Antibody mutations against an AlpA family phage regulatory protein

The target is an AlpA family phage regulatory protein. The antibody Fv faces a site of helices and adjoining loops.

Target sequence: MSTTFISPTPEQRLQVLRNYGEQGDRLVRERERQRITSISRSTAWKLEQVGKFPQRKSIGLKSCGWLLSDLLCWINER

Starting design: VH: QVQLVQSGAEVKKPGASVKVSCKAFGYTPIGIPIHWVRQAPGQGLEWVGWILLGFGLTNYAQKFQGRVTMTRDTSISTAYMELSRLRSDDTAVYYCARAGPFIGGLAIWGQGTMVTVSS VL: DIQMTQSPSSVSASVGDRVTIACRASESVEDFLNWYQQRPGKAPQLLIYAASRLHSGVPSRFSGSGSGTDFTLTINSLQPEDFATYYCQQDYTDADTFGGGTKLEIK

This is the structural model for those sequences.
């Protein structure tokens, strides 16, 4: 049974940000990602490799992160 | 708000198995693990493992590998821990616990389930 | 697995005292270190997460510090209700591990 992560619609992103009291979307780096989702770097990486976790976005030459709305949608996915 | 409610106390003989349930009430994100932690009488906290409800992914402490099985029924927001081939030193209170989003620490604990293993 | 070593295993102190409890990890856990209070007969309760952040409802007399491998929990102006056992725990890896606990006796 696959729980492939599918990119949220703009409406879904706005709703989840509002539900968590967030003023807007942002890019989240690894330390904060682990606090939000409560899974280790290793587990997140394994799930990402098989399409079961939001993909990282580039935020610079050597930096990447996740959209907050992607992470919040992912923890609530059924 | 969010509560974890566990099944009642169990008395078992050596060699038997026990299955403890942990039902979540209120907001229960399926992408945050449910942990199981035990405490033998007069002893410290011992991590048993976790289960990621939405994915069924598990991680067990090496000490329990091969004797513990964690499962879930997401339709009733319930996690289960089954421990087999029980020994007297498995006598403990078994807790389920969960982090909240953004916190990371185990902010939400069940009330505990006493499992007594005696001949 | 990362081993967590707490010291001391027990401490006696008077109301109003300042108490410091240490926790050492066998390898770096960055700031993924949590502290719990457990009163007799009760489930543990989260006090501090991310090494130094107070959980909601925790009195400001509690504080945490440290990063990497060395962490401390400090209780300023000890109160009678602080009689409990305190545990550190790392959540850096998937295999969470707890310290052995520190029993605080108030005299």

Numbering is sequential along each chain. Binder residues are marked VH or VL; all others are the target's. The site includes Y20, R31 through T43, and L68 through E77. All structures and effects here are model predictions, untested by experiment.

1. VH L57 grazes target T43, and VH P101 rests against Y20 and I75. How does VH L57I + VH P101E compare with the start, the first working design? Result: It ranks far lower and is dropped. No reliable pose emerges. A charge beside hydrophobic residues may be costly, but neither mutation is isolated.

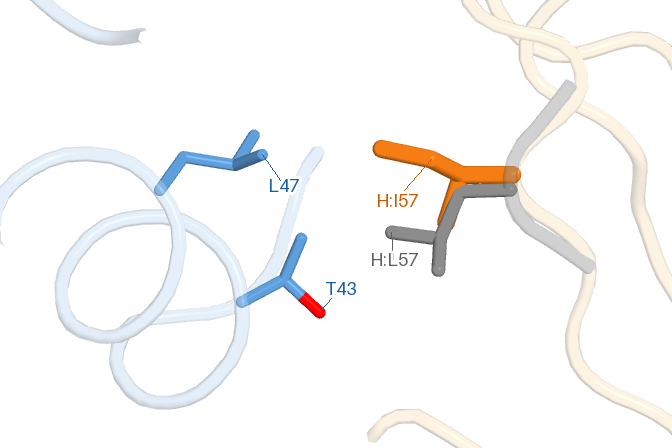
VH L57I overlaid on the earlier pose near target T43 and L47, with the old side chain gray, the new orange and the target blue. In every panel, a dashed line is a polar contact in that particular model; the text counts only contacts that most of the models share.

2. VH G31 shares a backbone hydrogen bond with target I75, while VH F55 contacts T3 and W74. What does VH G31N + VH F55L do? Result: Predicted affinity is much higher, and this becomes the working design. The asparagine keeps that bond, adds one to the W74 backbone and packs against W74 and I75. The leucine meets L47, and VH W50 reaches I39. Added bonding and packing plausibly contribute, though the pair shares the credit.

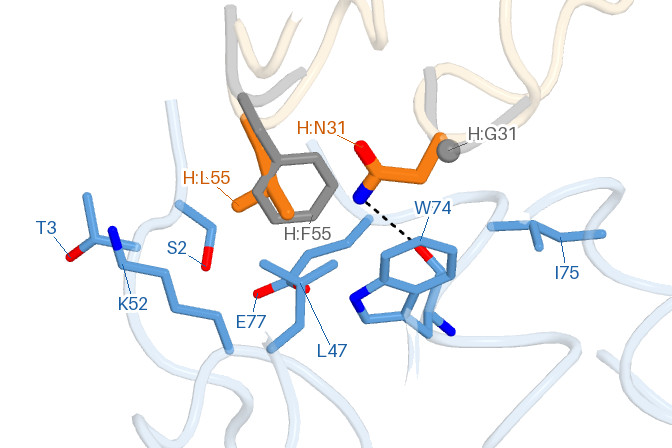
VH G31N + VH F55L near target T3, L47, W74 and I75.

3. VL D91 hydrogen-bonds to target Q34 through its backbone. How does VL D91S fare? Result: It ranks higher and is carried forward. The bond persists, VH L55 reaches T3, VL R53 nears the like-charged R35, and VL D31 loses its salt bridge to R31. These shifts do not clearly explain the gain.

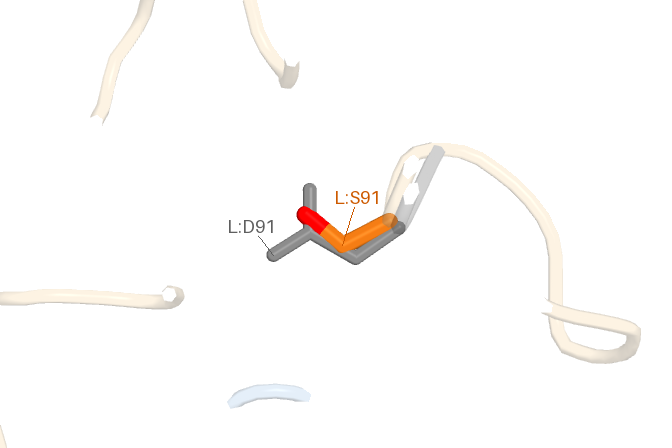
VL D91S, with no target residue close enough to draw.

4. VH N31 packs against and hydrogen-bonds to target W74 and I75. What follows from VH N31S? Result: It is expected to hurt greatly, so asparagine stays. Serine still bonds to W74, but both it and VH I30 lose their backbone bonds to I75, and VH F102 leaves L68. Asparagine probably helps seat this loop.

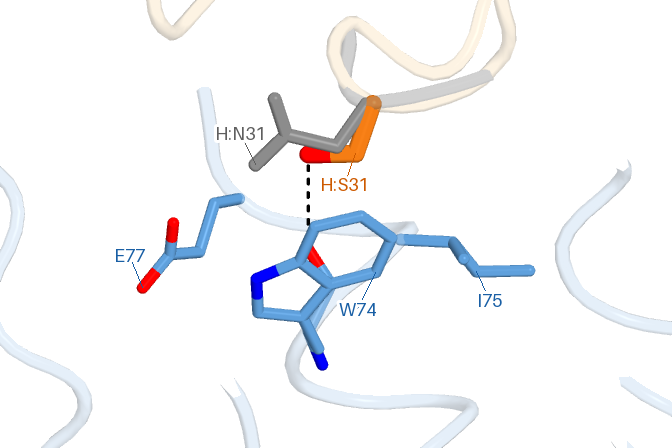
VH N31S beside target W74, I75 and E77.

5. VL D31 forms a salt bridge with target R35, and VL D94 hydrogen-bonds to S40 and T43. What about VL D31Y + VL D94Q? Result: Predicted affinity is far lower, and both are discarded. The pose is uncertain, but removing two acids with polar partners is a plausible cause.

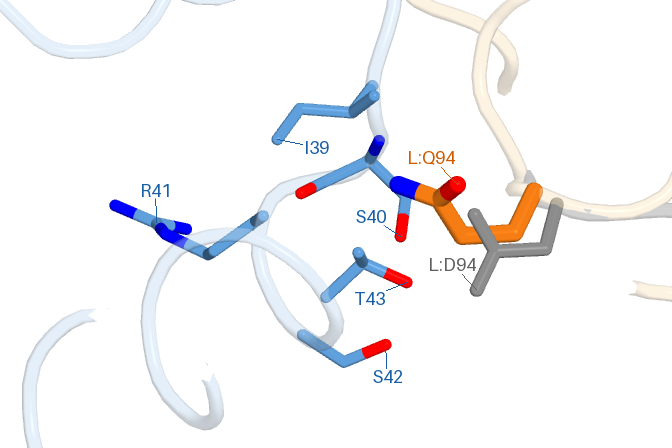
VL D94Q overlaid on the earlier pose near target S40, S42 and T43.

6. VH N31 contacts target W74 and I75, while VH F102 nestles among Y20, I36, L68 and L72. How does VH N31D + VH F102I rank? Result: Far lower, leaving the working design unchanged. No dependable pose is obtained. The new charge, the missing aromatic ring or both could be responsible.

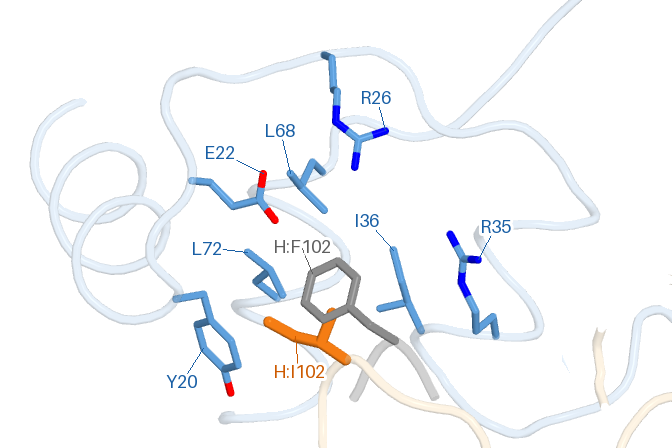
VH F102I among target Y20, I36, L68 and L72.

7. VH P33 lies against target S38 and I39. What does VH P33T do? Result: It is predicted to be harmful, and proline stays. Threonine only brushes I39, while VH I32 loses I75 and VH P101 loses Y20. Proline's rigid ring may organize the neighboring contacts.

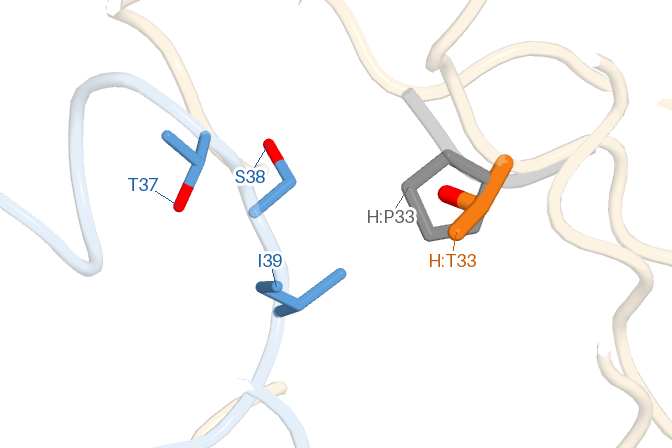
VH P33T near target T37, S38 and I39.

8. VH L106 has no lasting target contact, and VL R53 sits near R35. How does VH L106F + VL R53K compare? Result: It ranks about the same and is not kept. Phenylalanine finds no steady partner, and lysine preserves the like-charge pairing, which may explain the tie despite VL F32 gaining contact with R35.

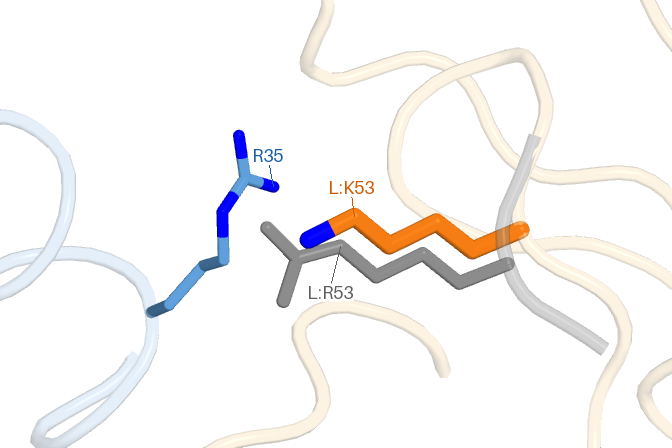
VL R53K beside target R35.

9. VH I30 touches target E77 and shares a backbone bond with I75; VL D31 pairs with R35. What comes of VH I30V + VL D31Y? Result: Predicted affinity is lower, so neither stays. Valine retains both contacts, tyrosine trades the salt bridge for packing against R31, and VH F102 loses Y20. The missing bridge is a suspect, consistent with step 5, but is never tested alone.

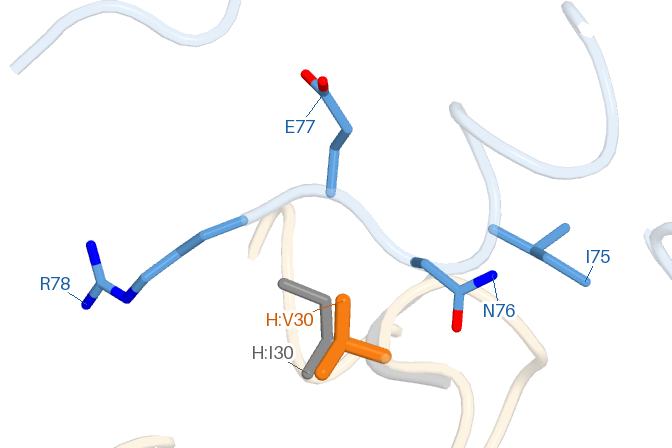
VH I30V near target I75, N76 and E77.

10. VH Y27 hydrogen-bonds to target Y20 and N76, and VH I32 touches I75. What is the effect of VH Y27I + VH I32L? Result: The pair is predicted to be harmless but is not adopted. VH I27 has no steady contact and VH P101 loses I75, while VH L32 adds T37. The tyrosine may be dispensable, or the changes may offset each other.

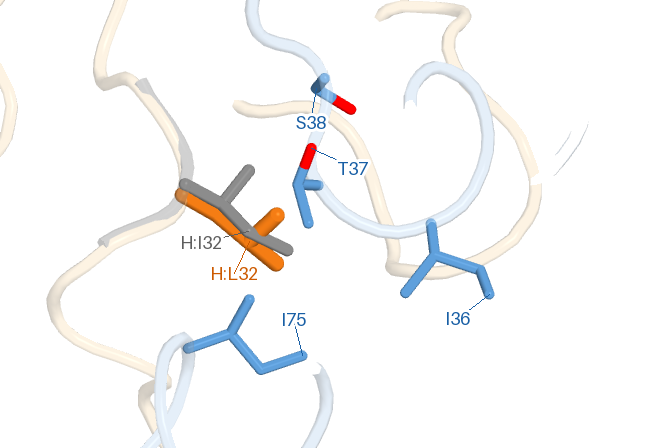
VH I32L near target T37 and I75.

11. VH N31 bonds to target W74 and I75, while VH L52 skims I39 and W74. How does VH N31Y + VH L52I fare? Result: It ranks lower and is set aside. Tyrosine adds packing with E77 but lacks the W74 bond, isoleucine merely grazes I39, and VH L57 loses L47. Extra bulk may not replace that hydrogen bond, though either mutation could contribute.

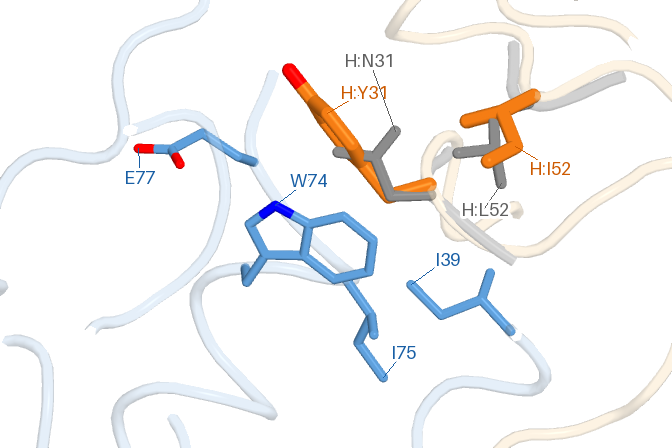
VH N31Y + VH L52I near target I39, W74, I75 and E77.

12. VH P29 leans on target I75. What happens with VH P29A? Result: Predicted affinity is about unchanged, and proline remains. Alanine still touches I75 and its backbone bonds to N76. VH I30 also reaches N76, while VH Y27 loses its bond there. The ring seems unnecessary at this position.

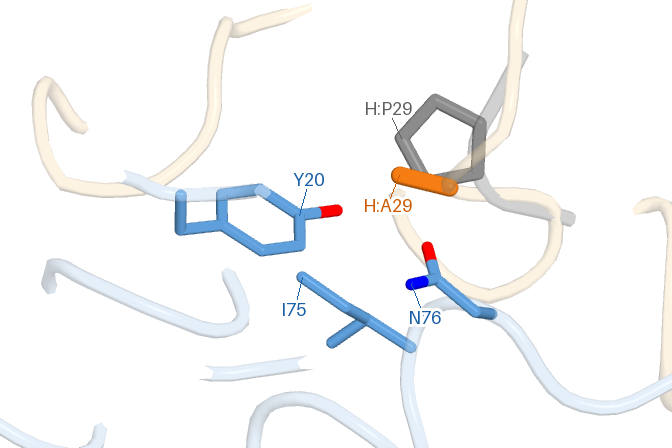
VH P29A near target Y20, I75 and N76.

13. VH I32 packs against target I75. How does VH I32T compare? Result: It is expected to hurt, so isoleucine stays. The contact survives, but a smaller, polar side chain probably suits this hydrophobic partner less well than isoleucine or leucine.

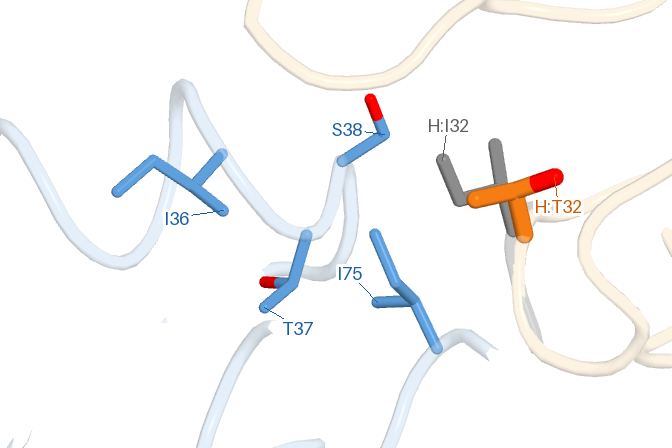
VH I32T near target I36, T37 and I75.

14. VH L106 lacks a steady partner, and the VL Y92 backbone bonds to target Q34. What does VH L106F + VL Y92D do? Result: It ranks far lower and is rejected. The bond remains and VL D31 regains its bridge to R31, so the contacts leave the drop unexplained. Since VH L106F is tolerated in the step 8 pair, VL Y92D is the likelier cause.

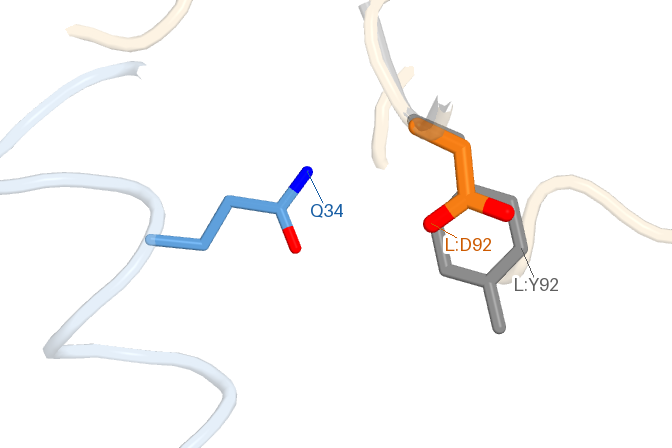
VL Y92D beside target Q34.

15. VH G100 lightly touches target R35. What follows from VH G100E? Result: It is predicted to be helpful and joins the working design. Glutamate also only grazes R35, with no salt bridge evident. Longer-range attraction to the arginine is one possible reason.

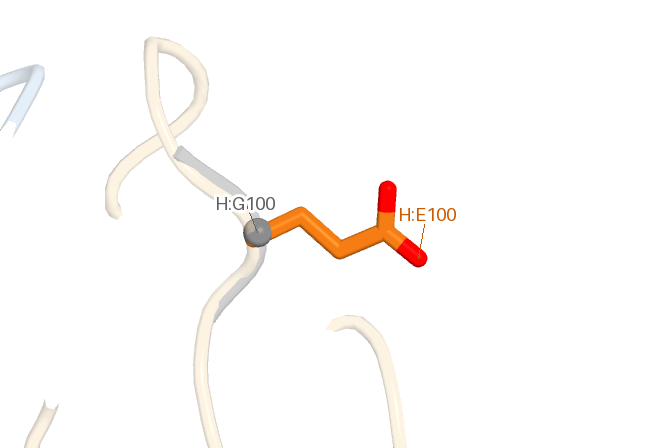
VH G100E, with no target residue close enough to draw.

The best design carries VH G31N + VH F55L + VH G100E + VL D91S and ranks far higher than the start, with a confidently modelled interface.

Final design: VH: QVQLVQSGAEVKKPGASVKVSCKAFGYTPINIPIHWVRQAPGQGLEWVGWILLGLGLTNYAQKFQGRVTMTRDTSISTAYMELSRLRSDDTAVYYCARAEPFIGGLAIWGQGTMVTVSS VL: DIQMTQSPSSVSASVGDRVTIACRASESVEDFLNWYQQRPGKAPQLLIYAASRLHSGVPSRFSGSGSGTDFTLTINSLQPEDFATYYCQQSYTDADTFGGGTKLEIK

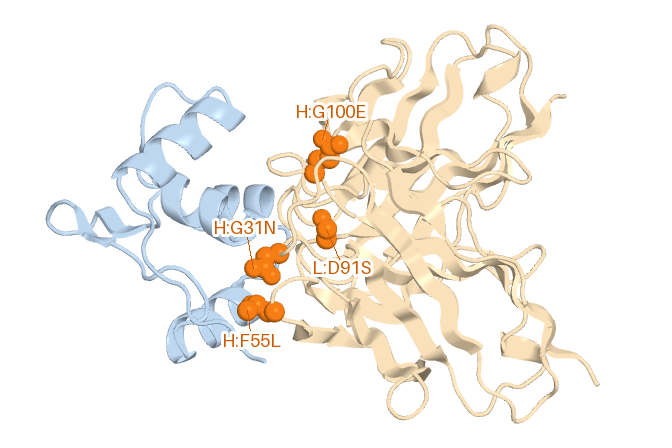
The final complex, with the target pale blue, the binder pale orange and side chains that differ from the start as orange spheres.

The predictions favor a VH loop hydrogen-bonded to the backbone of target W74 and I75, with asparagine at VH 31, a hydrophobic side chain at VH 32 and proline at VH 33. VH P101 and aromatic VH F102 cover the hydrophobic patch around Y20, while VH L55 and VH L57 meet L47. Near target R35 the predictions favor acids at VL 31 and VH 100. Serine at VL 91 and tyrosine at VL 92 suit the loop facing Q34, and VL D94 supplies bonds to S40 and T43.

VH 29 accepts alanine, and VH 27 may also allow change. The predictions discourage serine at VH 31 and threonine at VH 32 or VH 33. On the weaker evidence of paired mutations, they also discourage acids at VH 31, VH 101 or VL 92, removing the VH F102 ring, and giving up the aspartates at VL 31 and VL 94.